# Mutations in a minibinder against a UTRA domain-containing protein

The starting design was a 63-residue minibinder modelled against a UTRA domain-containing protein from Sphingomonadales. All structures and effects described here came from computation, and none from experiment.

Target sequence: MVYAVAGAMPLPRKVAEQTDADATADWILLRGVRRREGDALPIAATDAYFHASLADAVARFDLGANTLFGQLEQLAGISVGRVTQDIQAIAAGADIADVLGIPRRAPVLRILRCYWDGAGRIFEISVSHHPGDRFAYSMHIDLDG

Starting binder sequence: SYFLRIELNGKVVELDDSAELLELDIRTTYYADGSLDVEVDVKYRRDGKVHPVSLSASVRAPN

Predicted starting complex, target first:
């Protein structure tokens, strides 16, 4: 996935309502689309929001790397204290349908990730949309782990 | 041939093209000490019947 910087802005209202993030702060938005090799259509569209206090680290990102958050430990000394992942099934709105090349109302998996630092502050929020016909989700957890 | 598979403590929800997904809410919280919490709410239709499923698990870090 290759990200592009889209600007600094407040969080979208829906994103702010789903998280404990400071809705009055500015966040730096990076936007990316992922394609599986040999596949013309996207398998993911991701908006990644970084707290504005991370601007220097964000400016130094390798935008083509596998993960953006994984660079923050080296670039900003961030220690990740907690991550939440919320997965919902939704019907594609017009903008998401256009980005993913799917019909409106087609099934989409929406994945919201929040990343907390060691002080309990959210420093990154990502929202990914995955077309339901090109994405399978699998989870396996055993208690004896 | 599934589009969704969740297995928690041997309990499995597996959905393929024979099912219509109506609702999906999964929250996973990963903690720095290696523990995690997971909560799953799924609702699907199969053979005209609606099936609500709720699962949860907490995995503690090794001592």
């Amino acid at each position: 996935m290759v990200y592009a910087v889209a600007g600094a802005m407040p969080l979208p209202r829906k994103v702010a309502e789903q998280t404990d993030a400071d809705a009055t702060a500015d966040w730096i938005l990076l936007r990316g689309v992922r394609r599986r090799e040999g596949d013309a259509l996207p398998i993911a569209a991701t908006d990644a929001y970084f707290h504005a206090s991370l601007a220097d680290a964000v400016a130094r990102f390798d935008l083509g790397a596998n993960t953006l958050f994984g660079q923050l430990e080296q670039l900003a000394g961030i220690s990740v204290g907690r991550v939440t992942q919320d997965i919902q099934a939704i019907a594609a709105g017009a903008d998401i349908a256009d980005v993913l090349g799917i019909p409106r109302r087609a099934p989409v998996l929406r994945i919201l990730r929040c990343y907390w630092d060691g002080a309990g502050r959210i420093f990154e929020i990502s929202v990914s949309h995955h077309p339901g016909d090109r994405f399978a989700y699998s989870m396996h957890i055993d208690l004896d782990g | 041939s599934y589009f969704l598979r969740i297995e928690l403590n041997g309990k499995v929800v597996e959905l393929d093209d024979s099912a219509e997904l109506l609702e999906l809410d999964i929250r996973t919280t990963y903690y720095a000490d290696g523990s995690l919490d997971v909560e799953v709410d799924v609702k699907y239709r199969r053979d005209g019947k609606v099936h609500p499923v709720s699962l949860s698990a907490s995995v503690r870090a090794p001592n």

The binder sat against two stretches of target strand, pairing with both through backbone hydrogen bonds. Its first strand and the following loop, from Phe3 to Asn9, ran along target Tyr137 to Leu143. Its third strand and the following loop, from Leu24 to Ala32, ran along target Ala89 to Gly81. Binder Leu4, Leu8, Ile26 and Val38 supplied nonpolar packing around target Ile87, Tyr137, Met139 and Ile141, while binder Arg27 formed a salt bridge with target Asp86. Each trial was compared with the baseline, meaning the best design up to that point.

Trial 1. Relative to the baseline, I6T made the predicted interaction weaker. Binder Ile6, in the first strand, had only grazed target Met139, yet with threonine the binder could no longer be placed with confidence. That slight contact hardly explained the loss. Possibly the smaller, more polar side chain gave the strand less hydrophobic support.

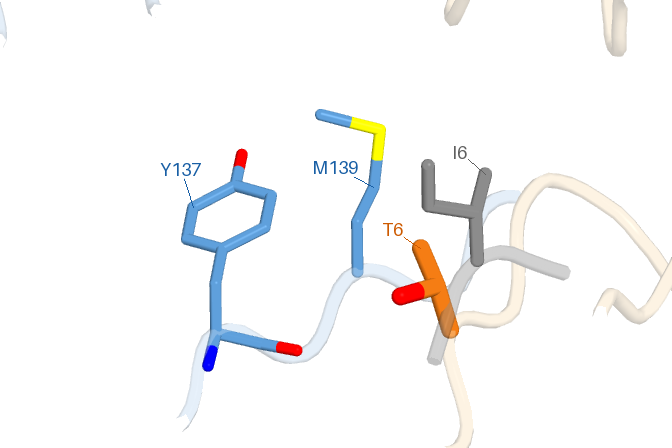
I6T laid onto the earlier design's pose near target Tyr137 and Met139, with the old side chain gray, the new one orange and target residues blue. Only one of the repeated predictions is pictured each time, with dashes for its possible hydrogen bonds; the discussion ignores those that don't recur across predictions.

Trial 2. I read Y31H as a loss for predicted binding. Binder Tyr31, at the end of the third strand, had rested against target Arg82, whereas the histidine variant yielded no reliable pose. The larger tyrosine ring may have been a better partner for the long, positively charged arginine side chain.

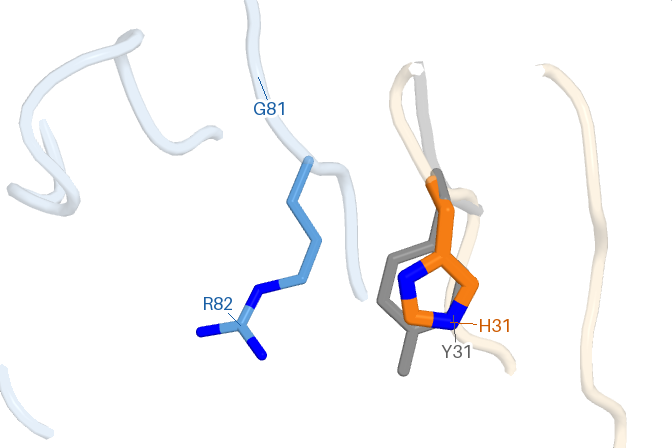
Y31H beside target Gly81 and Arg82.

Trial 3. Adding L8F was expected to make binding tighter. Binder Leu8, in the first strand, had packed against target Ile141, and phenylalanine kept that contact while also reaching Leu143. The larger ring probably covered this nonpolar patch more fully. Elsewhere, binder Ser1 gained a backbone hydrogen bond to target Asp133, and binder Ile26 shifted from target Ile87 to Met139. L8F was carried forward.

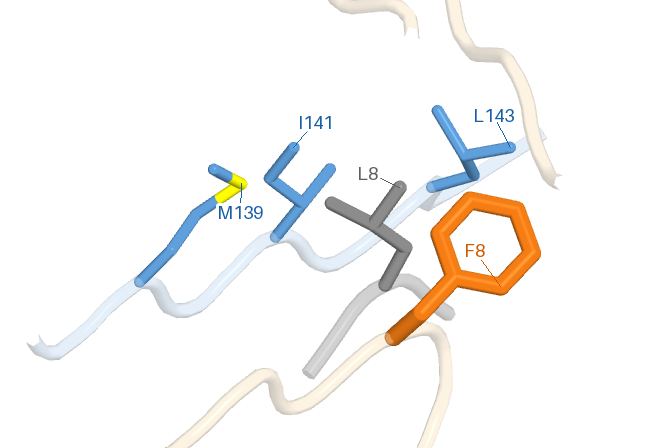
L8F with target Met139, Ile141 and Leu143.

Trial 4. The L21S variant was predicted to bind about as tightly as the baseline. Binder Leu21, in the third strand, had leaned on target Ala89, which serine hardly reached. Other contacts came and went, including new packing of binder Leu24 on target Ile87. The leucine contact therefore seemed dispensable, but the tie left the baseline unchanged.

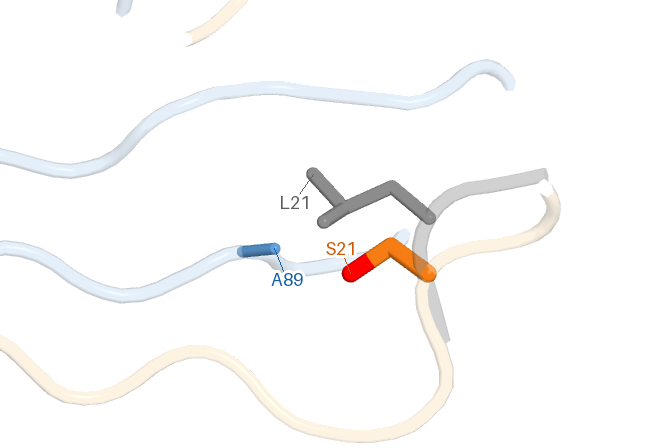
L21S next to target Ala89.

Trial 5. Put simply, A32R loosened the binder's modelled hold on the target. Binder Ala32, in the loop after the third strand, had both packed against target Gly81 and shared a backbone hydrogen bond with it. Arginine kept that bond and added others to target Ser79 and the Val80 backbone, but lost the packing. Exposed hydrogen bonds compete with water, and these may not have repaid the loss of a compact fit. Ala32 stayed.

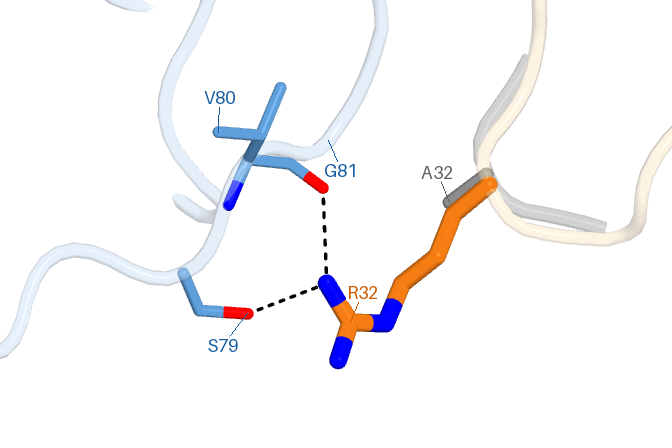
A32R with target Ser79, Val80 and Gly81.

Trial 6. S1G versus the baseline: the predicted advantage went to the variant. At the binder's N-terminus, serine and glycine made the same backbone hydrogen bond to target Asp133. Farther away, binder Phe8 traded target Leu143 for Met139, binder Ile26 regained target Ile87, and binder Ala57 met target Ile141. A more flexible terminus may have let the strands settle differently, though the local contact offered no explanation. S1G joined L8F in the baseline.

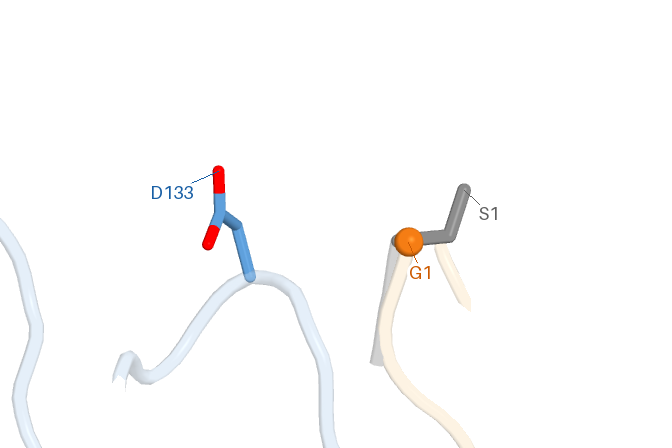
S1G beside target Asp133.

Trial 7. Compared with the baseline, T29D made the computed interaction much weaker. Binder Thr29, in the third strand, had packed on target Thr84. Aspartate preserved this and added a salt bridge to target Arg82, but the binder's first strand lost contacts with target Phe135 and Met139. Threonine suits β-strands and aspartate generally does not, so the salt bridge may have come at the expense of strand geometry.

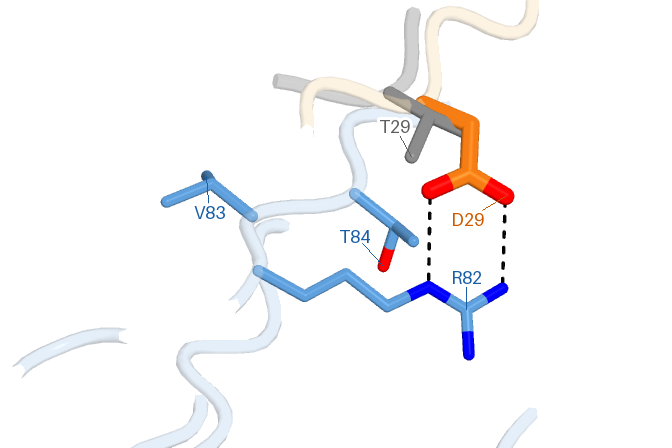
T29D with target Arg82, Val83 and Thr84.

Trial 8. As I saw it, D25A counted against predicted binding. Binder Asp25, in the third strand, had lightly touched target Ile87 and Gln88, and alanine brushed only Ile87. Packing also disappeared between binder Ile26 and target Ile87, and between binder Ala57 and target Ile141. Despite some new contacts along the first strand, this suggested that Asp25 helped position its surroundings.

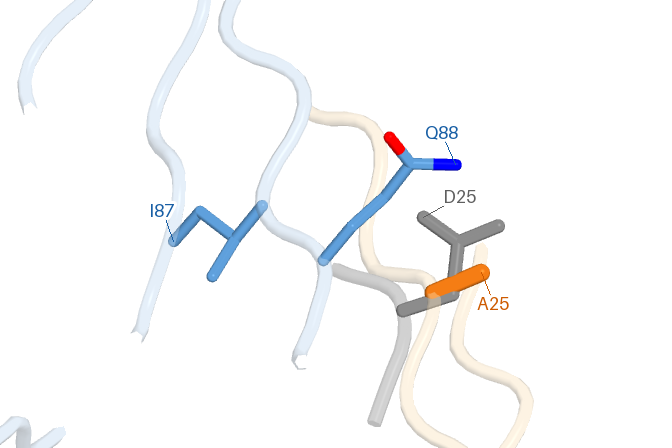
D25A near target Ile87 and Gln88.

Trial 9. Introducing G10Y was expected to weaken binding greatly. Binder Gly10, in the loop after the first strand, had just skimmed target Asp142, and tyrosine found no lasting partner. At the strand's other end, binder Tyr2 and Phe3 lost their contacts with target Phe135 and Ala136. Glycine allows backbone angles that other residues resist, so the loop may have needed it to turn.

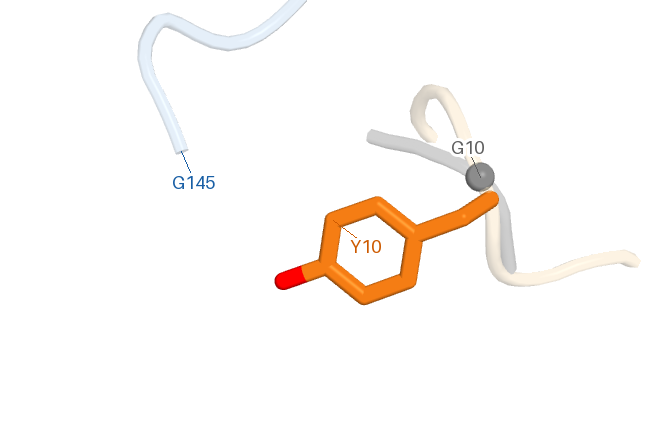
G10Y shown with target Gly145.

Trial 10. The I6Y variant was predicted to bind far less tightly than the baseline. Replacing binder Ile6, with its light touch on target Met139, again left the pose uncertain. With both a smaller polar residue and a bulky aromatic one disfavored, this first-strand position appeared to need something of isoleucine's size and greasiness.

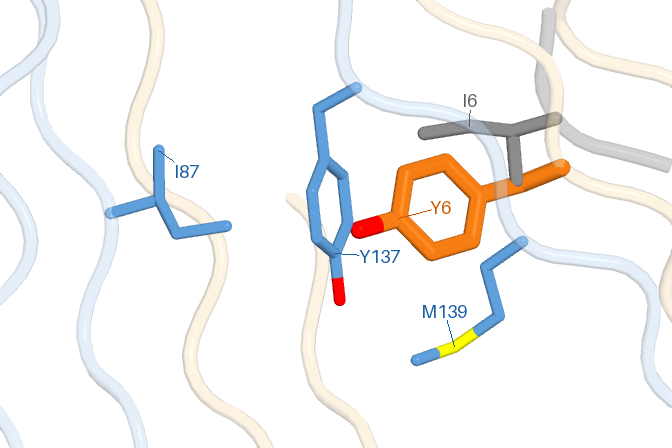
I6Y with target Ile87, Tyr137 and Met139.

Trial 11. In short, R60E made the binder stick much less well in the model. Neither arginine nor glutamate held a consistent target contact from this loop near the binder's C-terminus. Binder Tyr2 and Phe3 nevertheless lost contacts with target Phe135, as did binder Phe8 with target Met139. The effect of the charge reversal was presumably indirect.

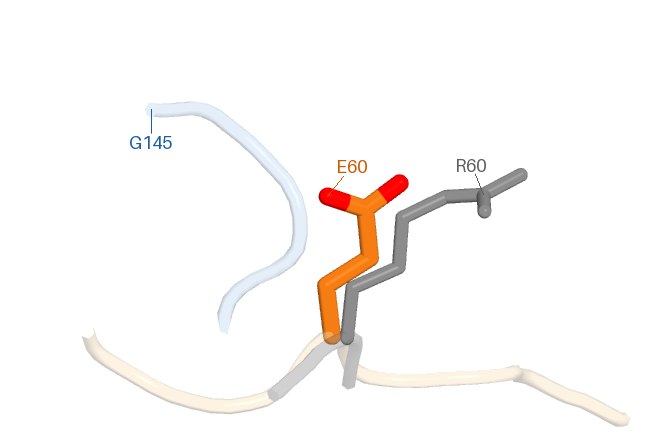
R60E shown with target Gly145.

Trial 12. R60S against the baseline: the prediction favored the baseline by a wide margin. Serine, like binder Arg60 before it, had no regular target partner, and the first strand lost backbone hydrogen bonds to target Asp133 and Phe135. Since a neutral replacement also fared badly, added negative charge could not be the whole story at this position. Arginine may have supported the binder's fold or its overall charge, but the contacts did not settle this.

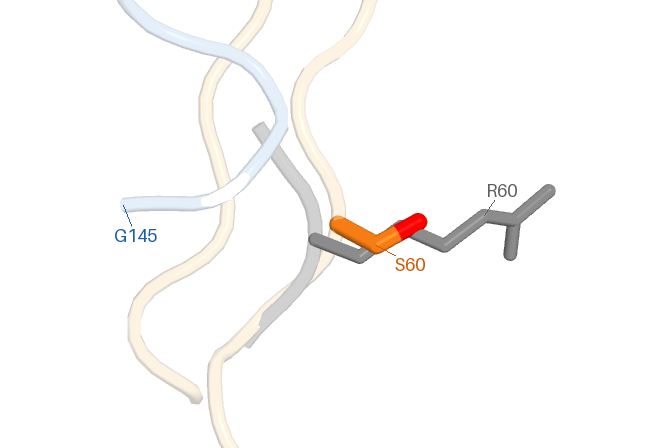
R60S shown with target Gly145.

Trial 13. Set against the baseline, Y2L weakened the predicted interaction. Binder Tyr2, in the first strand, had packed against target Phe135, whereas leucine made only glancing contact with Leu109, Gly132 and Phe135. Binder Ile26 and Ala57 also lost packing on target Ile87 and Ile141, respectively. A flat ring seemed to suit Phe135 better than a branched aliphatic side chain.

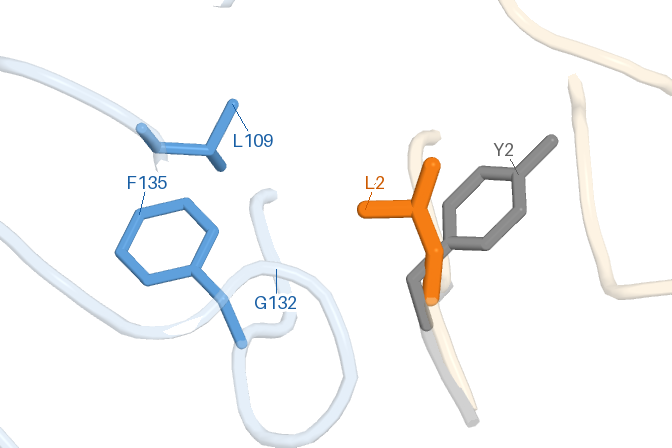
Y2L with target Leu109, Gly132 and Phe135.

Trial 14. I took Y2F to be a gain for predicted binding. Phenylalanine at binder position 2 packed on target Phe135 just as tyrosine had, and no other contacts changed. Together with Y2L, this suggested that the ring was useful and the hydroxyl was not, perhaps because it was costly to shield from water. Y2F was carried forward with S1G and L8F.

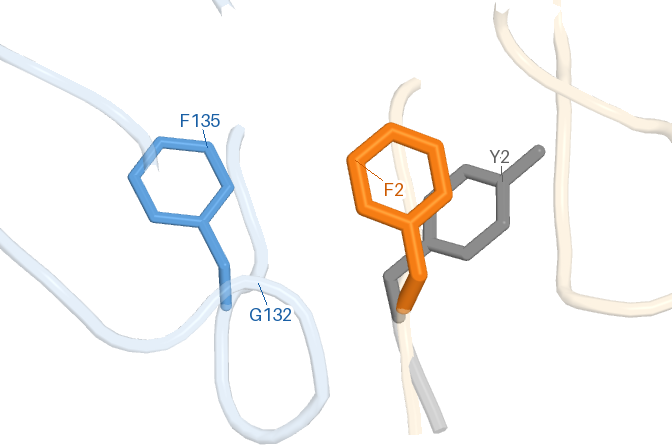
Y2F beside target Gly132 and Phe135.

Trial 15. Adding Y30F was expected to leave binding about the same. In the binder's third strand, phenylalanine retained both of Tyr30's interactions with target Val83, the backbone hydrogen bonding and the packing. Here the hydroxyl appeared neither to help nor to hinder, and the baseline kept Tyr30.

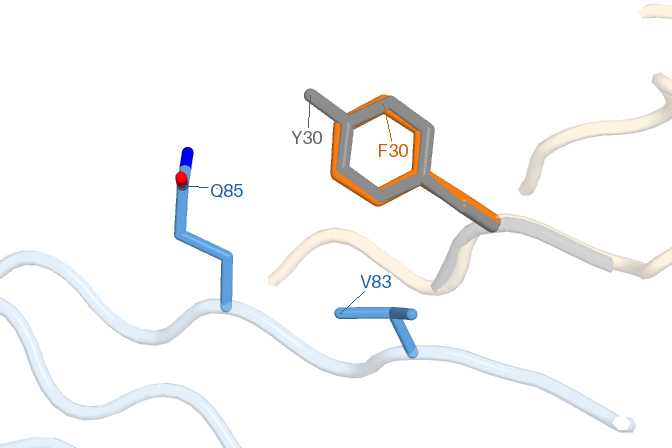
Y30F with target Val83 and Gln85.

Trial 16. The T29D variant, now built on the baseline containing Y2F, was predicted to bind much less tightly. Aspartate again kept Thr29's packing on target Thr84 and formed a salt bridge with target Arg82. This time binder Ile6 lost its packing on target Tyr137, and binder Val59 on target Ile141. Distant losses in both backgrounds were consistent with aspartate unsettling the sheet.

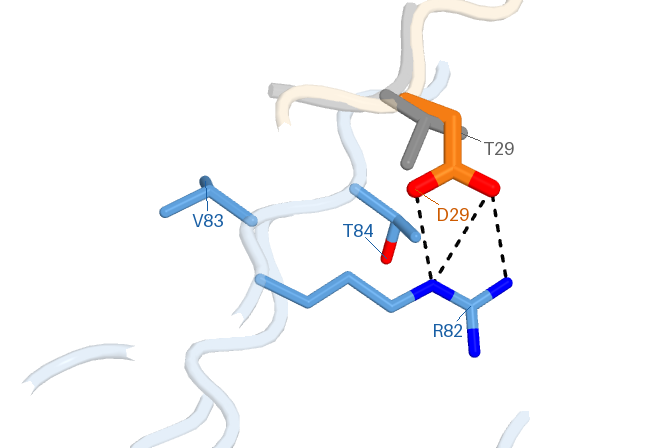
T29D alongside target Arg82, Val83 and Thr84.

Trial 17. Put plainly, E7D left the binder's modelled grip much as before. In the first strand, aspartate retained binder Glu7's backbone hydrogen bonds to target Met139 and Ile141 and its packing on His140. It added a hydrogen bond to His140, while binder Asn9 lost one to the target Leu143 backbone. These changes may have offset each other, and Glu7 was kept.

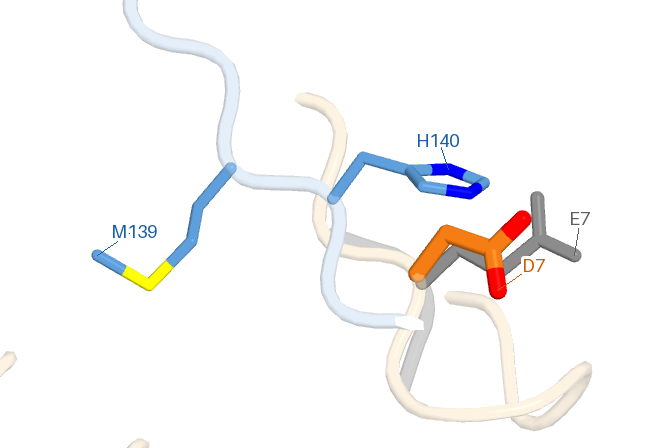
E7D with target Met139 and His140.

Trial 18. I26H versus the baseline: the baseline held a large predicted advantage. Binder Ile26, in the third strand, had paired with the backbone of target Ile87 and packed against both Ile87 and Tyr137, bridging the two target strands. With histidine, no trustworthy pose emerged. A polar ring probably fitted poorly into this hydrophobic junction.

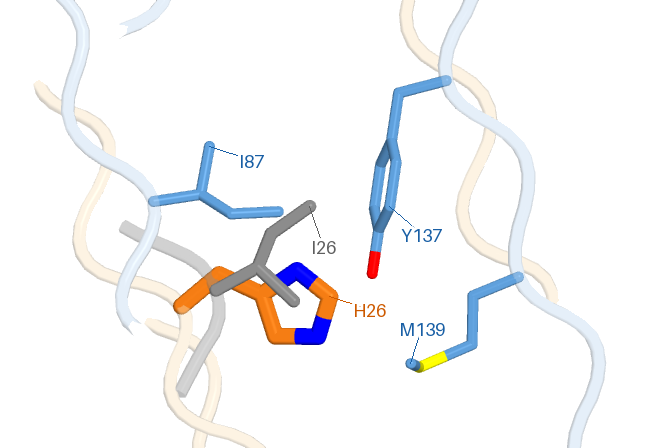
I26H with target Ile87, Tyr137 and Met139.

The best design overall came from trial 14 and carried S1G, Y2F and L8F. Its predicted binding was far better than that of the starting design, and its interface was modelled with confidence.

Final binder sequence: GFFLRIEFNGKVVELDDSAELLELDIRTTYYADGSLDVEVDVKYRRDGKVHPVSLSASVRAPN

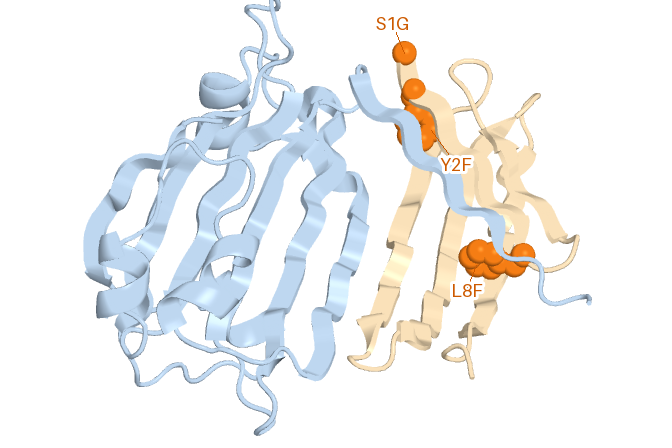
The whole final complex, with the target pale blue, the binder pale orange and the side chains that differ from the start as orange spheres.

For this target, the predictions favored a binder that paired with both exposed strands. Binder positions 1, 3, 5, 7 and 9 made backbone bonds along target Asp133 to Leu143, and positions 24, 26, 28, 30 and 32 did so along target Ala89 to Gly81. Nonpolar side chains completed the interface. The preferred choices in the binder were phenylalanine at 2 against target Phe135, phenylalanine at 8 against target Met139 and Ile141, and isoleucine at 6 and 26 around target Tyr137. Binder Leu4, Val38, Ala57 and Val59 also packed on this surface but were not varied.

Elsewhere in the binder, the predictions favored glycine at 1 and 10, aspartate at 25, threonine at 29, tyrosine at 31 beside target Arg82, a small alanine at 32, and arginine at 60 despite its lack of steady target contact. They tolerated aspartate at 7, serine at 21 and phenylalanine at 30. They argued against polar or oversized replacements for the two isoleucines, against losing the ring at 2, and against adding a salt bridge or hydrogen bonds at the likely expense of strand shape or close packing.